Side-chain replacements in a minibinder directed at a Bacteroidota branching enzyme

A phenylalanine at the start of a strand, with a lysine close by, marked the site studied here. The target was a sequence from a Bacteroidota 1,4-alpha-glucan branching enzyme, possibly a single domain, and the binder was a 74-residue helical protein. All structures and binding effects described here were computed, not measured.

Target sequence: METSKQTSNHQQIKQWAEERNGVPTRIKGTGNSTSDGVLRIHFPEHSNADDFEEISWDDFFETFDDKNLNFLYQDEKEDGETSTFHKFVNKD

Starting binder: SIREELDEFRKEFGISEEKLEFLIEDVREVVSKLKDYEPIKNIAIDIISSYGKDMSYKTKEKMAKLLIEYVKEQ

Predicted structure:
């Protein structure tokens, strides 16, 4: 198994993302007023931001907690380079 | 087949079979919530980019189109 980690700790997730220039977002058109949107950490160097709505970390984590999510991620790829791999998975 | 092409791409992209299944899951969720193809494709390209290593935009776009087609064929 690759060196994947899981956490629900907000500060760990924020730090991981910001170290990689990741921006907290919601995918446009995937949510209602009740925090139903699909979360993504968007890395500007990967693609343009046209389809992502930037939100505050507070709003991001409110949705994250409401959906009972965990954050699956990697610090490094197999070759030792920085990884941006992440996935939101349901607890239980 | 589409799945065989996806397997070729994942090997070139440096991702495991398990990560390919995660990628398919993520694209399926996006396809289930959006109607317009161009946004779905752009988001799929972003997901592919976050999962792996350097691939050209053209190659990522081709993989994204295959993922969308595969998901919709289900």

The binder initially met the target mainly through its second and third helices. Lys19 and Tyr51 lay against that phenylalanine, target Phe85, while Glu25 and Asp26 paired with target Lys87, and Asp46 with target Arg40. All replacements were made in the binder, and each mutant was compared with its parent, the best design up to that point.

With p.Lys19Arg and p.Pro39Ala, predicted binding improved. In the second helix, Arg19 kept the lysine's hydrogen bond to target Gln74 and its contact with Phe85, and also lay against target Glu2, forming a salt bridge. The longer reach and multiple donors of arginine may explain the gain. Position 39, in the third helix, only grazed target Asp51 with either residue, although its contribution was not separated. This mutant became the parent.

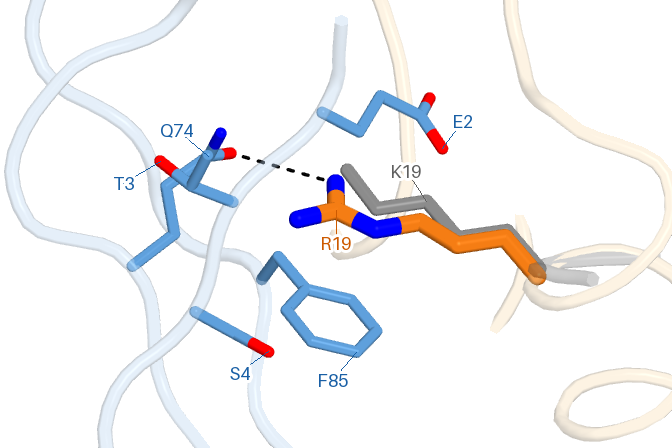
Close-up of p.Lys19Arg near target Glu2, Gln74 and Phe85, with the old side chain gray, the new one orange and target residues blue. Here and below, any dashes link polar atoms that lie close in one sampled model; the discussion ignores those that don't recur across predictions.

The mutant carrying p.Arg19Lys and p.Ser50Thr was predicted to bind less strongly than the parent. Lys19 gave up the salt bridge to target Glu2. In the third helix, Thr50 preserved the backbone hydrogen bonds with target Thr84 and Phe85 and added contact with Phe43 and His86. Any benefit from its extra methyl group apparently did not offset the return to lysine.

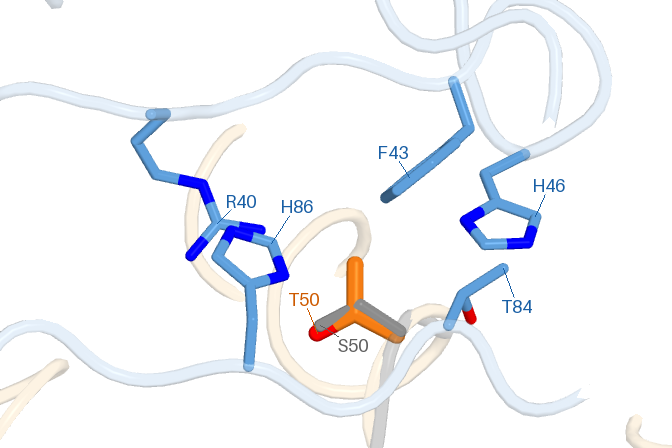
Close-up of p.Ser50Thr with target Phe43, Thr84 and His86.

The predicted effect of p.Arg19Lys with p.Ser50Asn was negative. The bridge to target Glu2 was again lost, while Asn50 kept the backbone bonds, touched target Phe43 and hydrogen-bonded to His46. Target Arg40 gained a salt bridge from binder Asp26 but lost contact with binder Ile47. The lysine shared with the preceding mutant was a plausible cause, leaving the effect of position 50 unresolved.

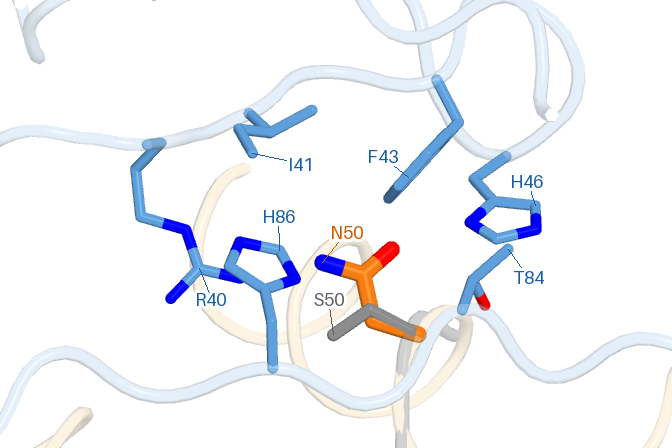
Close-up of p.Ser50Asn with target Arg40, Phe43, His46 and Thr84.

With p.Arg19Met and p.Val30Met in place, modelled binding was weaker than for the parent. Met19 still rested on target Phe85 but had no polar partner in Glu2 or Gln74. Further along the second helix, Met30 reached target Ile27 and Val38, where valine had only brushed Ile27. This added nonpolar contact seemingly could not replace the arginine's polar bonds.

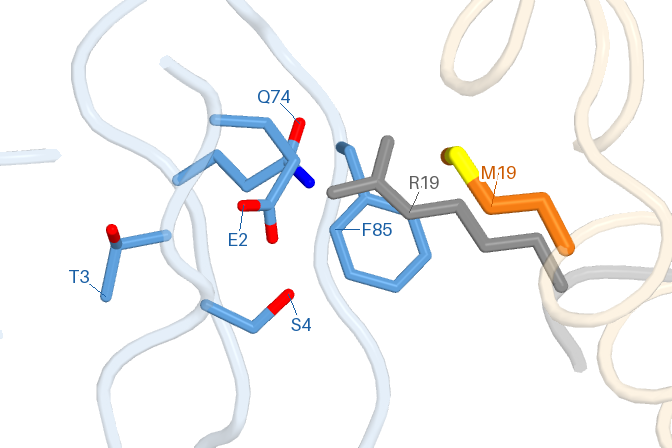
Close-up of p.Arg19Met with target Glu2, Gln74 and Phe85.

With p.Phe22Met and p.Glu25Gln, predicted binding held about steady. The flexible Met22, in the second helix, kept the ring's contacts with target Leu72 and Lys87 and also reached Phe85. Gln25 exchanged a salt bridge to target Lys87 for a hydrogen bond. Either both replacements were tolerated or their effects cancelled, and the parent was retained.

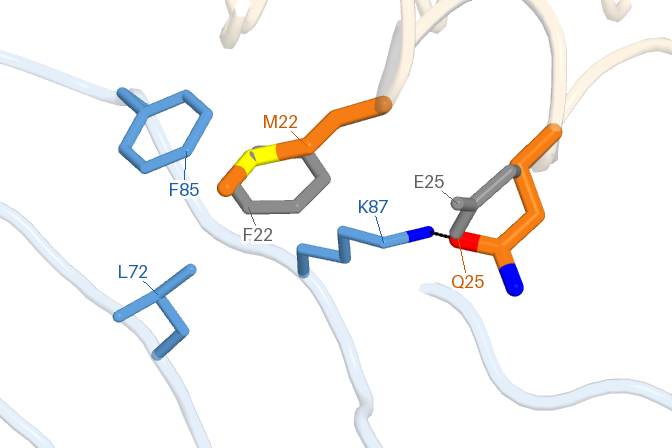
Close-up of p.Phe22Met and p.Glu25Gln with target Leu72, Phe85 and Lys87.

The p.Glu25His and p.Ser49Val mutant was expected to bind less strongly than the parent. His25 lay against target Lys87 and hydrogen-bonded to it in place of the salt bridge. Val49, in the third helix, touched target His46 as serine had. Because the glutamine mutant had also lost that bridge without a net penalty, charge alone was an incomplete explanation; valine's modest helix propensity may have contributed.

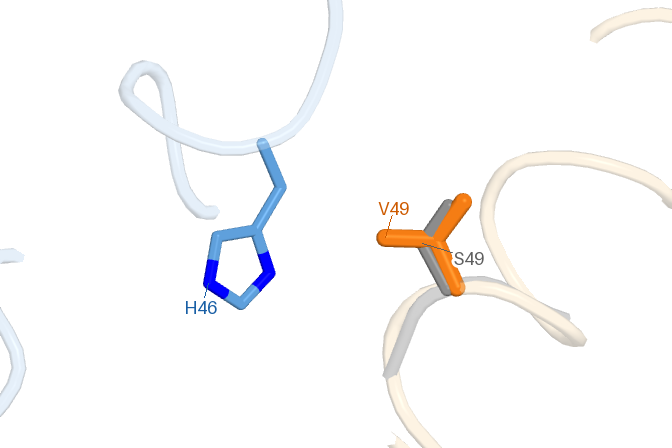
Close-up of p.Ser49Val with target His46.

The computed effect of p.Glu25Arg with p.Lys33Leu on binding was negative. Arg25 put a positive charge near target Lys87 and scarcely contacted it. Late in the second helix, Leu33 removed a like-charge approach to target Lys67 and kept contact with Thr30, but no longer reached Val38. The charge reversal was a likely cost, though the shorter leucine could have added to it.

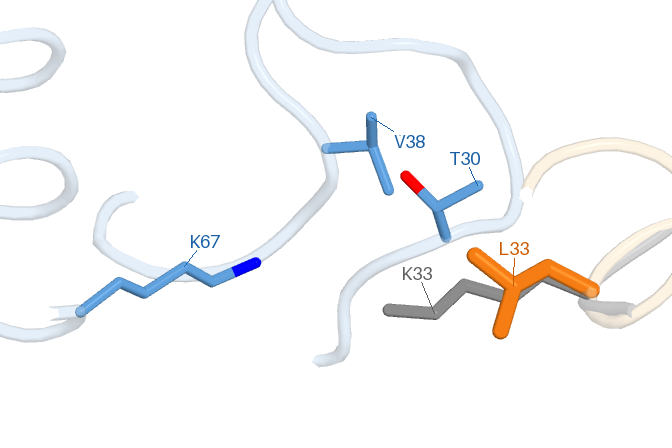
Close-up of p.Lys33Leu with target Thr30, Val38 and Lys67.

With p.Ala39Asp and p.Tyr51Leu in place, predicted binding was about the same as for the parent, which was kept. Binder Asp39 came against the like-charged target Asp51, and binder Ile43 lost contact with target Phe52. At the end of the third helix, Leu51 took over the tyrosine's contact with target Phe85, suggesting that an aliphatic side chain could serve there.

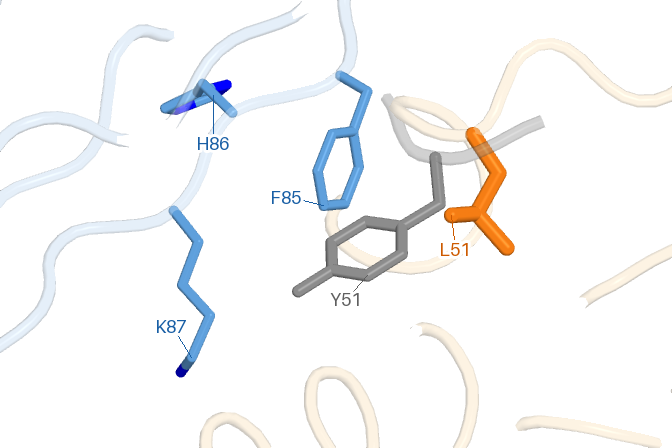
Close-up of p.Tyr51Leu with target Phe85, His86 and Lys87.

With p.Phe22Tyr and p.Lys35Ser, modelled binding improved. Tyr22 kept its ring against target Leu72 and Lys87 and also touched Phe85, with no hydrogen bond to the target evident for its hydroxyl. Loop position 35 made no persistent target contact before or after. Since Met22 had also reached Phe85 without a net gain, the contacts did not clearly explain the result. Both replacements were carried forward.

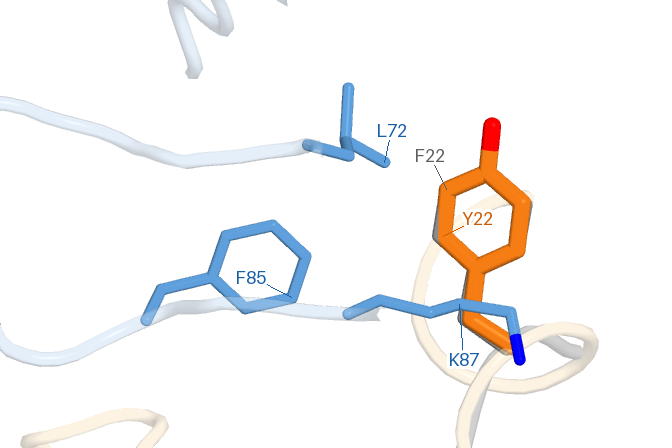
Close-up of p.Phe22Tyr with target Leu72, Phe85 and Lys87.

The mutant with p.Arg19His and p.Glu29Leu was predicted to bind less strongly than the parent. In this parent, Arg19 hydrogen-bonded to target Ser4 as well as Gln74 and formed its bridge to Glu2. His19 retained only the Phe85 contact, and binder Ser16 also lost a hydrogen bond to target Glu2. Leu29, in the second helix, met target Val38 as glutamate had. Histidine was probably too short and too weakly charged to sustain the polar network.

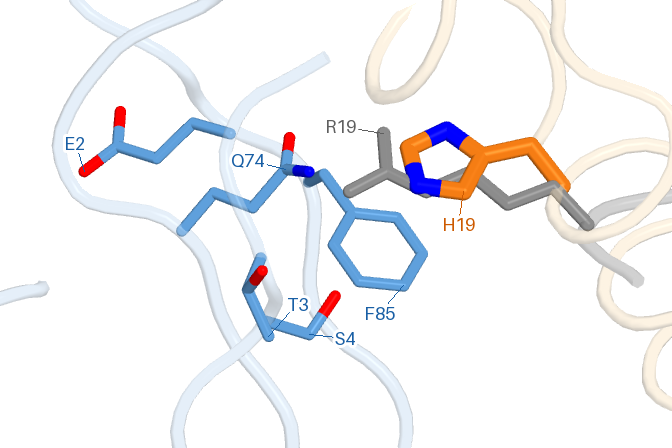
Close-up of p.Arg19His with target Glu2, Ser4, Gln74 and Phe85.

The predicted effect of p.Ile15Leu with p.Asp46Leu was negative. Loop position 15 remained at the fringe of target Glu2. In the third helix, Leu46 contacted target His42, Ser47, Ala49 and Phe52 but forfeited the aspartate's salt bridge to Arg40 and hydrogen bond to Ser47. Although binder Asp26 and Ser50 picked up interactions with target Arg40, this spot appeared to prefer a compact polar group to nonpolar bulk.

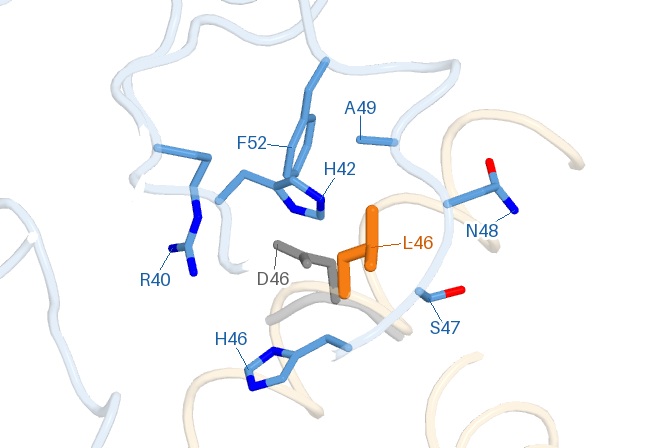
Close-up of p.Asp46Leu with target Arg40, His42, Ser47, Ala49 and Phe52.

With p.Ser56Pro and p.Lys60Arg in place, computed binding was stronger than for the parent. Arg60, in the fourth helix, hydrogen-bonded to the backbone of target His46, whereas lysine had made no lasting contact. Pro56 stayed clear of the target, like serine, but may have stiffened its loop. Binder Ser50 gained a hydrogen bond to target Arg40 and contact with Phe43. Less favorably, binder Gly52 lost a backbone bond to target Lys77, and binder Glu18 approached the like-charged target Glu2. The pair was carried forward, with neither replacement tested alone.

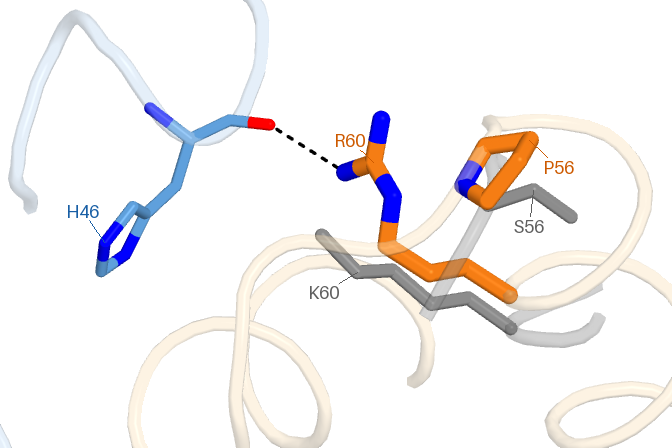
Close-up of p.Lys60Arg and p.Ser56Pro with target His46.

With p.Tyr22Phe and p.Asp26Thr, predicted binding weakened. Phe22 contacted target Leu72, Lys87 and Phe85, the last of which Tyr22 did not touch in this parent. The neutral Thr26 lost the salt bridge to target Lys87 and hardly reached it. Binder Tyr51 gained a hydrogen bond to the target His86 backbone, while binder Ser50 lost packing against target Phe43 and Thr84. The missing bridge was a plausible cause, but reversal of the earlier tyrosine replacement could also have mattered.

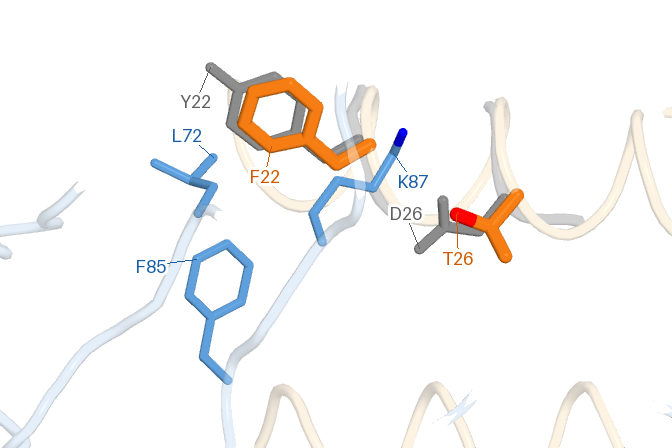
Close-up of p.Tyr22Phe and p.Asp26Thr with target Leu72, Phe85 and Lys87.

The p.Glu29Gln and p.Ile47Ala mutant was expected to bind less strongly than the parent. Gln29 preserved contact with target Val38. In the third helix, Ala47 fell short of target Arg40, against which isoleucine had rested, and that arginine also lost its bonds to binder Asp46 and Ser50. New hydrogen bonds from binder Asn42 to target Asn48 and from binder Ser50 to target His46 did not compensate. Ile47 may have held the arginine in position for its polar partners.

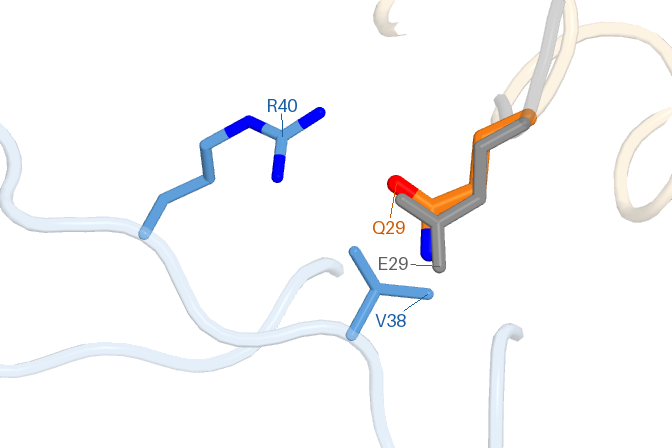
Close-up of p.Glu29Gln with target Val38 and Arg40.

The predicted effect of p.Asn42Gln with p.Asp46Glu was strongly negative. Position 42, in the third helix, only skimmed target Asp51 with either amide. Glu46 kept the salt bridge to target Arg40 and the Phe52 contact, but merely touched Ser47 instead of hydrogen-bonding to it, and binder Ser50 lost packing against target Thr84. As with Leu46, the missing bond to target Ser47 pointed to a need for aspartate's geometry, although these modest contact changes did not fully explain so large a loss.

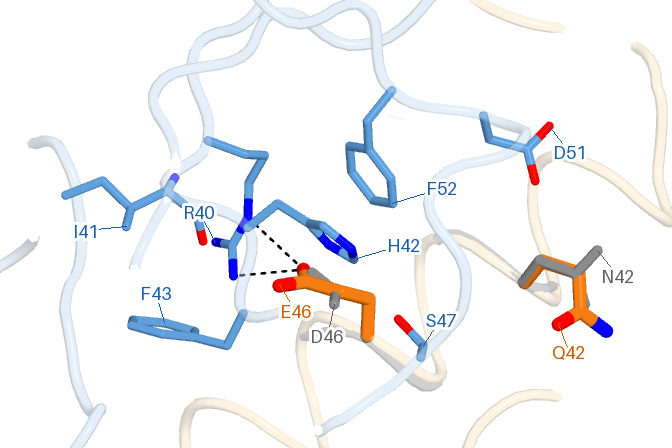
Close-up of p.Asp46Glu and p.Asn42Gln with target Arg40, Ser47, Asp51 and Phe52.

With p.Arg19His and p.Arg60Leu in place, modelled binding was weaker than for the parent. His19 again kept target Phe85 but lost Glu2, Ser4 and Gln74, and Leu60 could not supply the hydrogen bond to the target His46 backbone. Binder Tyr22 regained contact with target Phe85. The loss of either arginine, or both, could have been responsible.

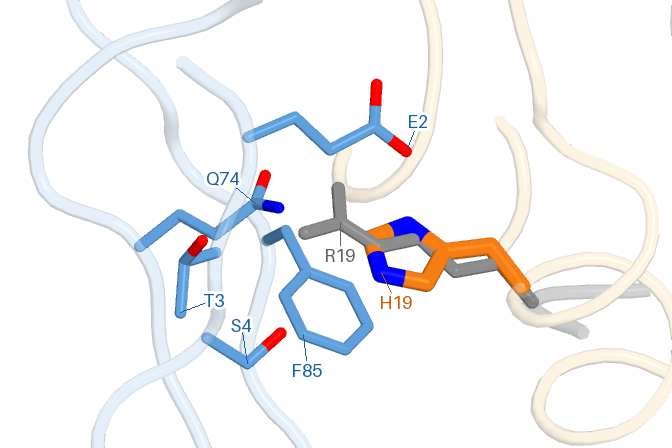
Close-up of p.Arg19His with target Glu2, Ser4, Gln74 and Phe85.

The best design overall carried p.Lys19Arg, p.Phe22Tyr, p.Lys35Ser, p.Pro39Ala, p.Ser56Pro and p.Lys60Arg. It was predicted to bind far better than the starting binder, through a confidently modelled interface.

Final binder: SIREELDEFRKEFGISEERLEYLIEDVREVVSKLSDYEAIKNIAIDIISSYGKDMPYKTREKMAKLLIEYVKEQ

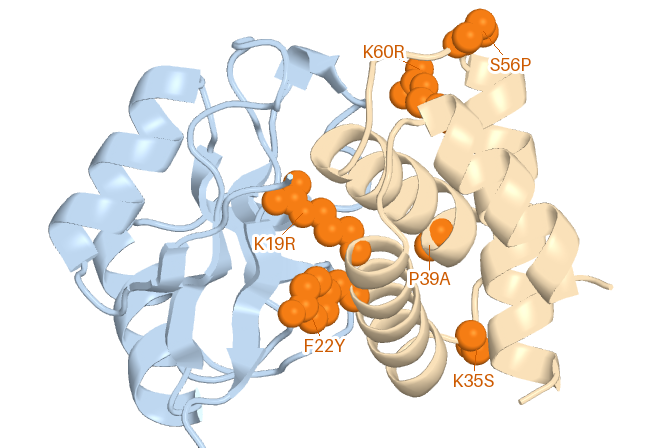
The final complex, with the target pale blue, the binder pale orange and side chains that differ from the start shown as orange spheres.

The predictions favored a binder that combined packing around target Phe85 with well-placed charges, although the paired replacements made each positional preference an inference. Arginine at binder position 19 suited target Glu2, Ser4, Gln74 and Phe85 together. Tyrosine at 22 covered target Leu72 and Lys87, with acids at 25 and 26 pairing with that lysine, though glutamine at 25 appeared tolerable. In the third helix, aspartate at 46 linked target Arg40 and Ser47, and isoleucine at 47 supported that arginine. Serine at 50 made backbone bonds with target Thr84 and Phe85, and position 51 accepted tyrosine or leucine against Phe85. Arginine at 60, accompanied by proline at 56, extended the interface to target His46.

The predictions disfavored mutants with lysine, methionine or histidine at binder position 19, a positive charge at 25, threonine at 26, a shortened side chain at 47, or leucine or glutamate at 46. Added nonpolar contact did not, in these mutants, make up for the polar bonds given up alongside it.